# Side-chain replacements in a minibinder against an arthropod TNFAIP8-like protein

The target is an arthropod tumor necrosis factor alpha-induced protein 8-like protein, and the binder is an 89-residue minibinder.

Target sequence: MASENFKAKEIGLRAQKKLLSRMSNKTTLKLFIDDASAAILDNAYKLFKKYTGNKKEAEKLIKSIIKTVIKVGVLHRNDRFSSAELEIASKLRFDFQKTVMTIASFYELEFSYDYQYLANLLNDLRASLLILVRNHLTEKSLDRINRVFDFCRRKEFCDQLFRKNSPYREIMNRLVSDLNKSWEDGSGSTEH

Starting binder sequence: GLKEIEEEVKKIIKAAQPIIVVNYKLGRKLIKAAKKLEKASEKGEDIREKMIEVLEILLEILETNKDKEYAKLKKELIKEVKALLEILS

In silico complex, binder last:
Amino acid sequence: MASENFKAKEIGLRAQKKLLSRMSNKTTLKLFIDDASAAILDNAYKLFKKYTGNKKEAEKLIKSIIKTVIKVGVLHRNDRFSSAELEIASKLRFDFQKTVMTIASFYELEFSYDYQYLANLLNDLRASLLILVRNHLTEKSLDRINRVFDFCRRKEFCDQLFRKNSPYREIMNRLVSDLNKSWEDGSGSTEH
Amino acid sequence: GLKEIEEEVKKIIKAAQPIIVVNYKLGRKLIKAAKKLEKASEKGEDIREKMIEVLEILLEILETNKDKEYAKLKKELIKEVKALLEILS
């Protein structure tokens, strides 16, 4: 792999430190962007960069994902979610697992690809995530979430990922493998 | 012939997608079996046994799913899977 100076783990550490510096917490906290999540995000970055041809756009999308993951993690660790919101978080985790399996199915079984089904899953994930965080995060943070999901649900983007001779096949193979491995090693995925 | 049955198997997999993806263990087993079927079909190999394996895994997924939301879909697909298994036996 060529080094491109983009490292999701370093970006996550920097964002986490910045957020936590505003809190009176002297205890060093574990990273919200661990090695498994960072590997997934690094490959997602490569995918977005290859598709858009735009390094800055790809970085902005991944940074938005990282900031969202960290903010949700901080809210959860500090018990800021109501009982109703925790139920939504549980549904979100289940729907994310379902989405990962759907992506794996579409990647492995080309004939099974159904854009509308995937788009509906992504819309459900977005809706659940927004409900979870709308009373906790700023409008700017909500805009970042919407921008990421709007990009990921573009039909042209999804169609190119799952076609038989996709130019993204090497990147997709690593991404799907990392997602499957992360899920097998634990039920506690930190990805959103 | 066998090609027509293969197309019906693919239609059933696609229709069953919502049920397949919520069963992580059996869903992955199905995906692997279906990929082996697809490769054998592309090489012109005999696909009868591979289709039987795929259909048997599908049947297990459908029969073990307890979600009432898909009850009508499951009933229809189980009937189709059993019919294809009988044809292939």

The target's site comprises a helical stretch from Phe94 to Glu108, the adjoining residues from Leu109 to Tyr117, and Asn180, Trp183 and Glu184 near the C-terminus. The binder meets it with helices 1 and 2.

All structures and effects described here are computed, not measured in the laboratory. Each step makes one replacement in the baseline, the best design so far, and only a replacement that improves on it is carried forward.

## Step 1: Gly27Gln

Gly27, in binder helix 2, only grazes the target's Met101. With glutamine in its place, predicted affinity is essentially unchanged. Gln27 rests against Met101 and hydrogen-bonds to its backbone, and binder Arg28 gains a salt bridge to target Glu108. Packing lost by binder Val22 and Arg28 may offset these gains.

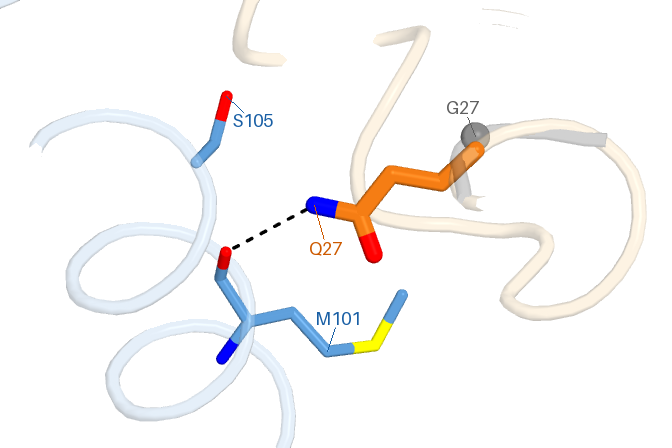
Gly27Gln beside target Met101 and Ser105, with the old side chain gray, the new one orange and target residues blue. Here and below, any dashes link polar atoms that lie close in one sampled model; some don't hold up in repeat predictions, and the text doesn't count them.

## Step 2: Ile19Phe

Ile19, in binder helix 1, has no lasting contact with the target. Changing it to phenylalanine leaves predicted binding about the same. The ring finds no steady partner either, which probably explains the indifference.

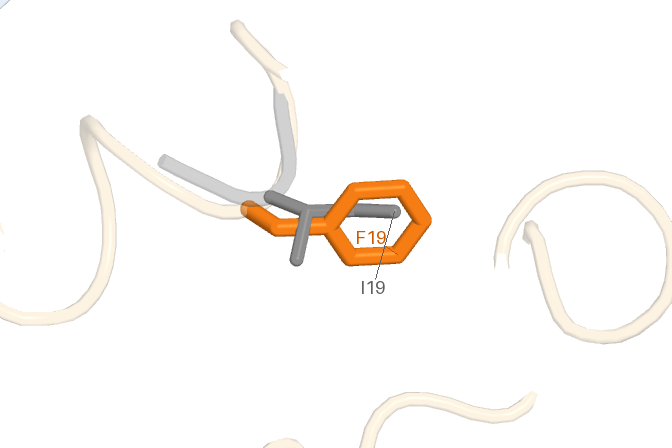
Ile19Phe, with no target residue near enough to be drawn.

## Step 3: Lys10Ile

Isoleucine replaces Lys10, which reaches from binder helix 1 to lie against target Phe111. Predicted affinity falls. Ile10 still touches the ring, but binder Lys35 loses its hydrogen bond to the backbone of target Glu108, while polar contacts form elsewhere. These shifts offer no clear explanation, although a flexible chain may fit Phe111 better than a branched one.

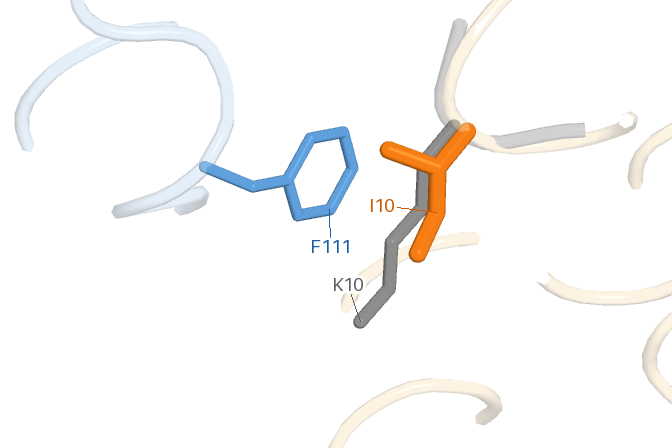
Lys10Ile next to target Phe111.

## Step 4: Tyr24Ala

Tyr24, in binder helix 2, touches target Met101, Trp183 and Glu184 and hydrogen-bonds to the backbone of Asn180. When it is trimmed to alanine, the modelled interaction holds steady. Ala24 only brushes Met101, but binder Arg28 now leans on Trp183 and Glu184. Either Arg28 compensates, it seems, or the tyrosine contributes less than its contacts suggest.

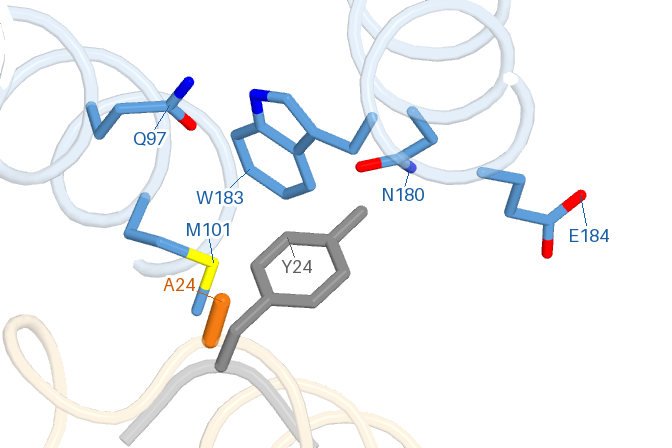
Tyr24Ala among target Met101, Asn180, Trp183 and Glu184.

## Step 5: Lys14Glu

Lys14, in binder helix 1, skims the target from Phe111 to Asp114. Glutamate reverses its charge, and predicted binding is weaker. Although Glu14 settles against Phe111, it brings a negative charge near Asp114, so repulsion is a plausible cause.

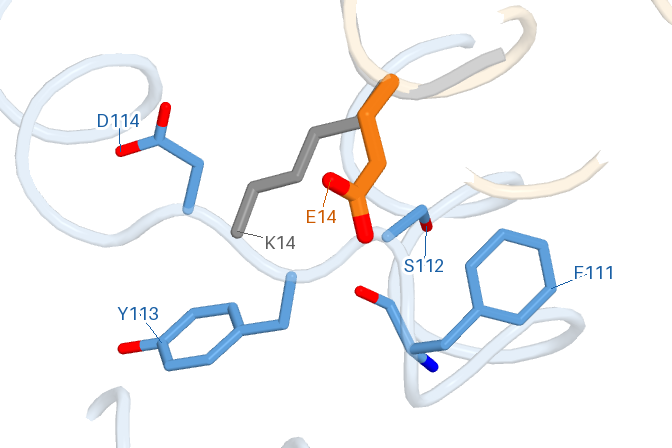
Lys14Glu alongside target Phe111, Ser112, Tyr113 and Asp114.

## Step 6: Tyr24Phe

This replacement removes the hydroxyl from binder Tyr24, which bonds to the target's Asn180 backbone and lies against Met101, Trp183 and Glu184. The modelled interface improves, and Phe24 enters the baseline. The ring keeps Met101 and now meets target Phe94 and Gln97, while binder Arg28 contacts Trp183. Without a hydroxyl to satisfy, the ring may be free to find a better seat.

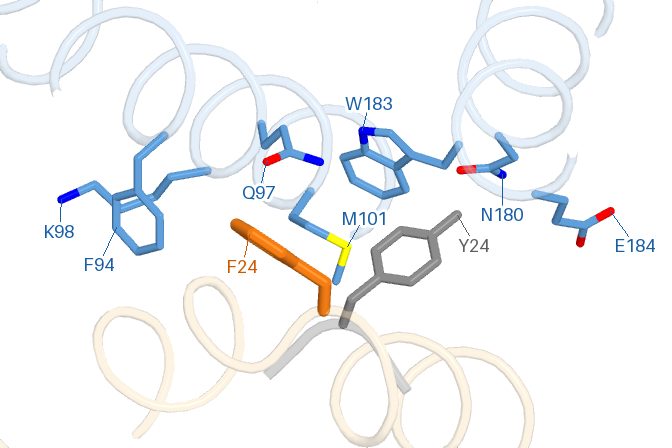
Tyr24Phe with target Phe94, Gln97, Met101, Asn180 and Trp183.

## Step 7: Gln17Leu

Gln17, in binder helix 1, hydrogen-bonds to target Ser105 and rests on Phe106. With leucine here, predicted affinity rises, so the baseline now carries both Leu17 and Phe24. Leu17 gives up the hydrogen bond and sits against target Phe106 and Tyr117. A nonpolar side chain probably suits these aromatic neighbors better than an amide, which is costly to remove from water.

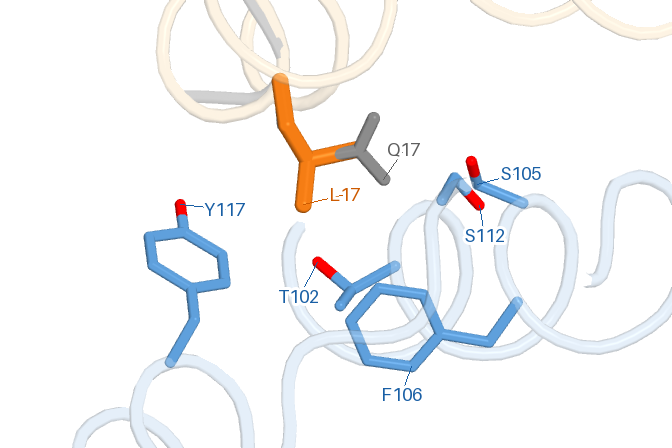
Gln17Leu near target Ser105, Phe106 and Tyr117.

## Step 8: Lys35Asn

Asparagine replaces Lys35 of binder helix 2, which hydrogen-bonds to the backbone of target Glu108. Predicted affinity hardly moves. Asn35 keeps that bond and also bonds to the Glu108 side chain, while binder Lys14 loses a hydrogen bond that it makes to the target's Tyr113 backbone in the baseline. Either polar residue appears adequate at position 35.

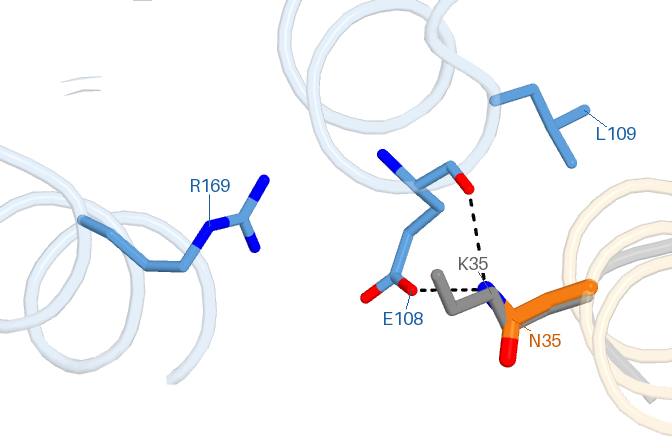
Lys35Asn with target Glu108, Leu109 and Arg169.

## Step 9: Val21Lys

Val21, in binder helix 1, nestles among target Lys98, Met101, Thr102 and Tyr117. On replacement with lysine, predicted affinity decreases sharply. Lys21 gains a hydrogen bond to target Ser105 but loses Tyr117, and binder Val22 parts from Lys98. The likely problem is a long, charged side chain in a snug space beside the target's own positive Lys98.

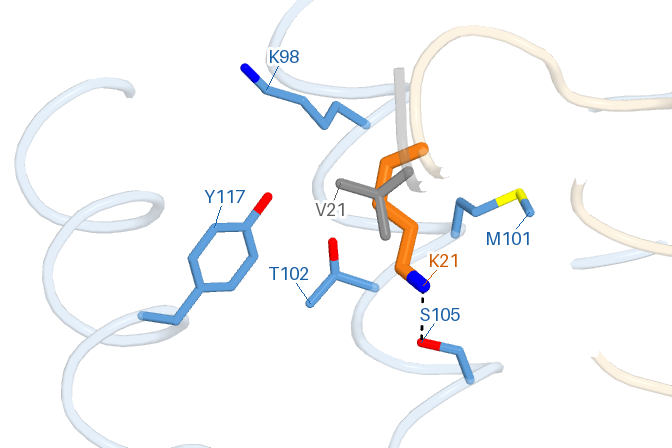
Val21Lys among target Lys98, Met101, Thr102, Ser105 and Tyr117.

## Step 10: Val22Gln

Val22 of binder helix 1, which touches target Phe94 and Lys98, becomes glutamine. The modelled interaction is about as strong as before. Gln22 retains only Phe94, suggesting that contact with Lys98 from this position is dispensable.

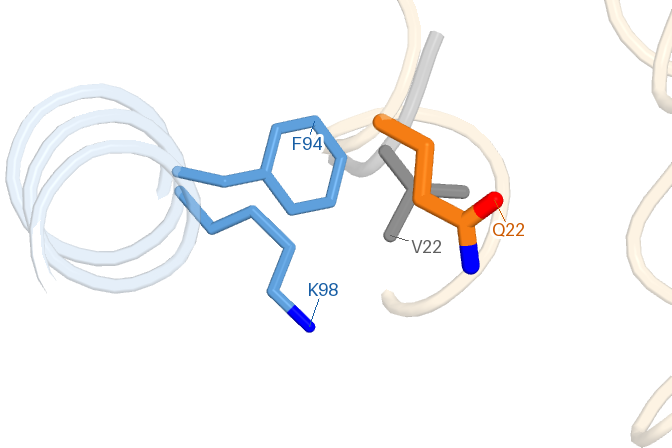
Val22Gln beside target Phe94 and Lys98.

## Step 11: Arg28Val

In the baseline, Arg28 of binder helix 2 lies against target Trp183. Valine in its place makes no appreciable difference to predicted binding. Val28 contacts target Met101 instead, apparently an even trade, and the positive charge seems unnecessary.

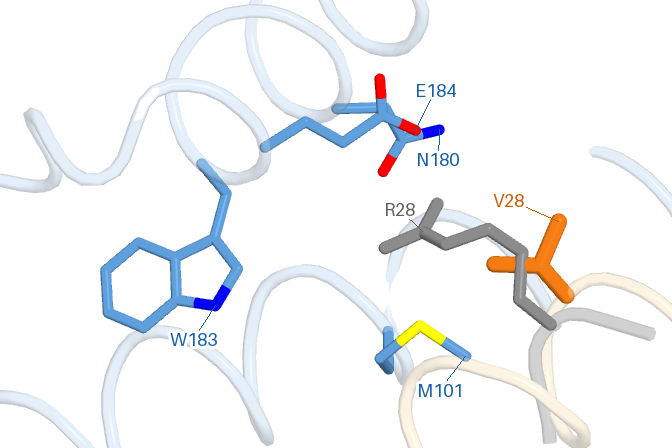
Arg28Val with target Met101, Asn180, Trp183 and Glu184.

## Step 12: Val22Ile

Isoleucine adds a carbon to binder Val22, the neighbor of target Phe94 and Lys98. Predicted affinity stays level. Ile22 has the same partners as valine, so the added bulk seems to find nothing further to grip.

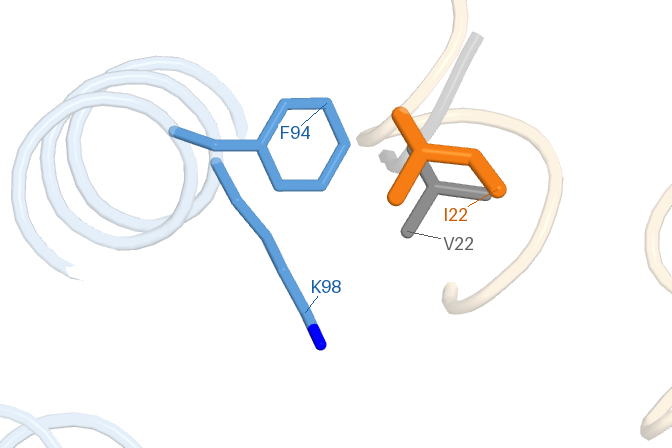
Val22Ile next to target Phe94 and Lys98.

## Step 13: Arg28Leu

Binder Arg28, in contact with target Trp183, now becomes leucine. The modelled interface neither improves nor deteriorates noticeably. Leu28 leans on target Glu184 instead, which suggests that the choice of partner matters little at this position.

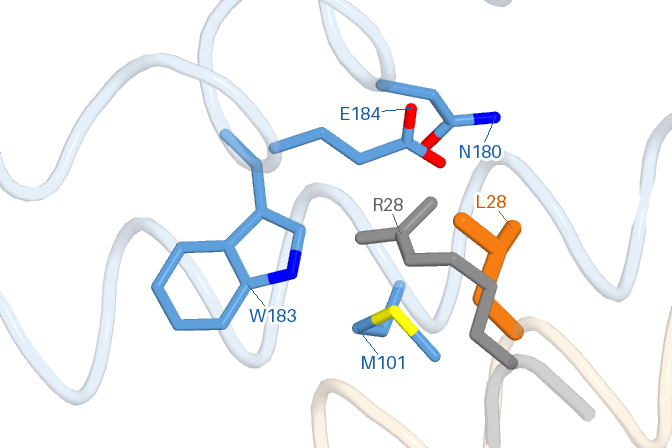
Arg28Leu near target Met101, Asn180, Trp183 and Glu184.

## Step 14: Phe24Val

In the current baseline, binder Phe24 touches target Phe94, Gln97, Lys98, Met101 and Trp183. Exchanging it for valine leaves predicted affinity much as it was. Val24 loses Phe94 and Lys98, keeps the others and picks up target Gly188. A smaller nonpolar group can apparently preserve enough of the packing.

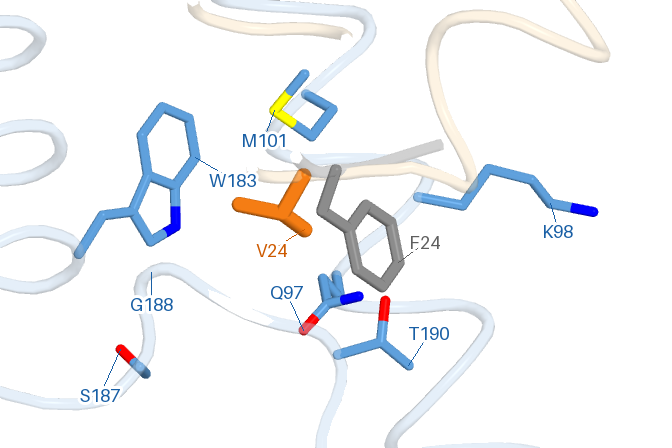
Phe24Val among target Gln97, Met101, Trp183 and Gly188.

## Step 15: Phe24His

Histidine puts a smaller, polar ring in place of binder Phe24, which spans the patch between target Phe94 and Trp183. The modelled interaction gets weaker. His24 holds on to target Gln97 and Met101 but loses Phe94, Lys98 and Trp183. It may pay for partly burying polar atoms without gaining a hydrogen bond to the target.

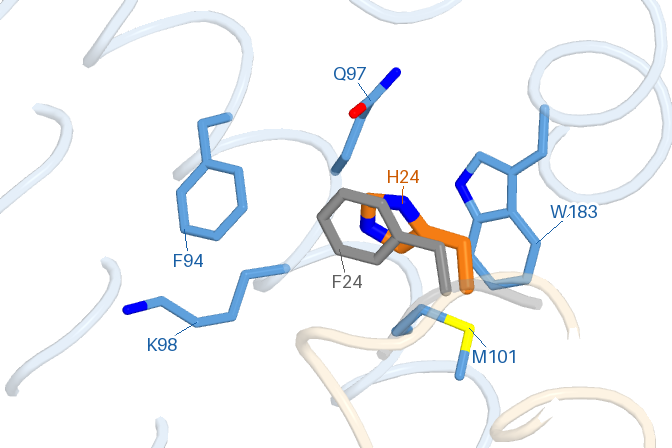
Phe24His with target Phe94, Gln97, Lys98, Met101 and Trp183.

## Step 16: Leu2Glu

Leu2, at the start of binder helix 1, makes no persistent contact with the target. With glutamate there, predicted binding is effectively the same, and Glu2 likewise stays out of the interface. The bond from binder Lys14 to the target's Tyr113 backbone disappears, which suggests that it contributes little.

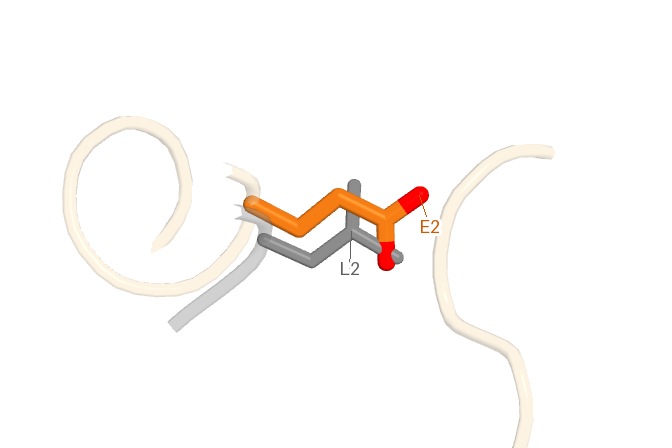
Leu2Glu, with no target residue within drawing range.

## Step 17: Phe24Gln

Glutamine replaces binder Phe24, removing the ring that contacts target Phe94, Gln97, Lys98, Met101 and Trp183. There is little change in predicted affinity. Gln24 lies against Trp183 and hydrogen-bonds to it. That bond, which histidine does not form, may make up for the lost packing.

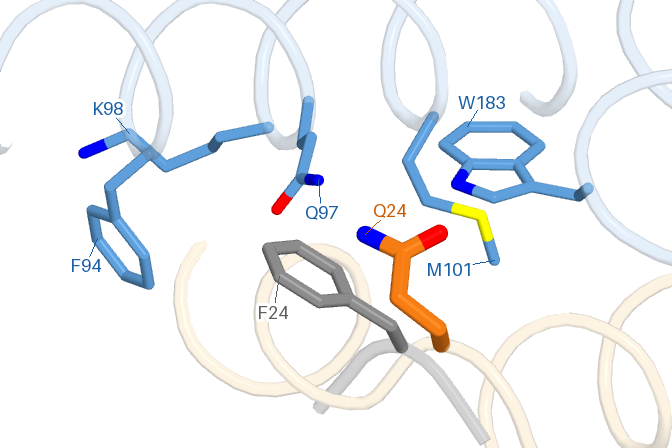
Phe24Gln near target Phe94, Gln97, Lys98, Met101 and Trp183.

## Step 18: Arg28Trp

Tryptophan takes the place of binder Arg28, beside target Trp183. The strength of the modelled interaction remains about the same. Trp28 spreads across target Met101, Ala104, Asn180 and Trp183, and the contacts do not explain why this broader footprint brings no benefit.

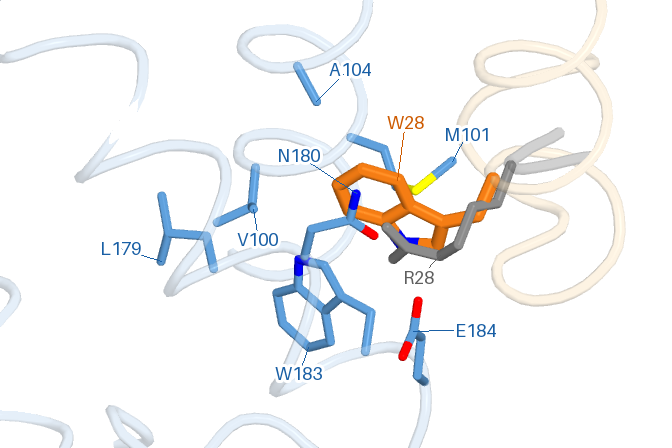
Arg28Trp among target Met101, Ala104, Asn180 and Trp183.

## The resulting design

The best design carries Gln17Leu and Tyr24Phe, and its predicted binding is much stronger than that of the starting binder. Its interface is modelled with confidence, though whether it really binds is unknown.

Final binder sequence: GLKEIEEEVKKIIKAALPIIVVNFKLGRKLIKAAKKLEKASEKGEDIREKMIEVLEILLEILETNKDKEYAKLKKELIKEVKALLEILS

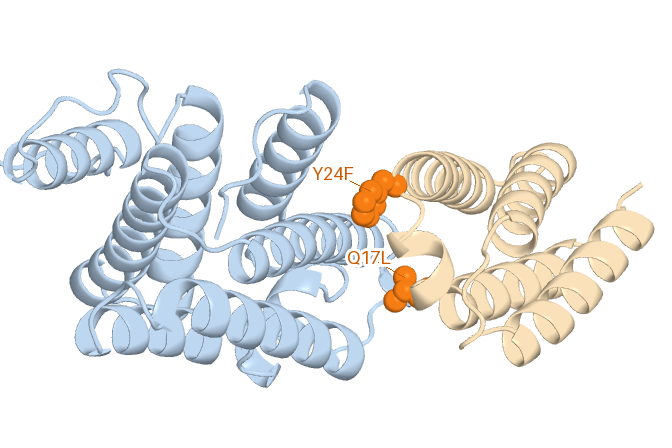
The final complex, with the target pale blue, the binder pale orange and the side chains of Leu17 and Phe24 as orange spheres.

## What this target wants from a binder

The predictions favor a nonpolar center on binder helix 1, with leucine at position 17 against target Phe106 and Tyr117, and compact valine at 21 among target Lys98, Met101, Thr102 and Tyr117. On helix 2, they favor phenylalanine over tyrosine at 24. Valine and glutamine, which both keep contact with target Trp183, do about as well as phenylalanine.

Around this center, binder Lys10 and Ile13 cover target Phe111, binder Lys14 reaches target Tyr113, and binder Ile31 and Ala34 cover target Leu109, although positions 13, 31 and 34 are untested. Binder positions 22, 28 and 35 accept the replacements tried without gain, so extra contacts alone do not ensure higher predicted affinity.

Above all, the predictions argue against lysine at binder position 21. They also disfavor histidine at 24, isoleucine at 10, and glutamate at 14, where the target presents its own acidic Asp114.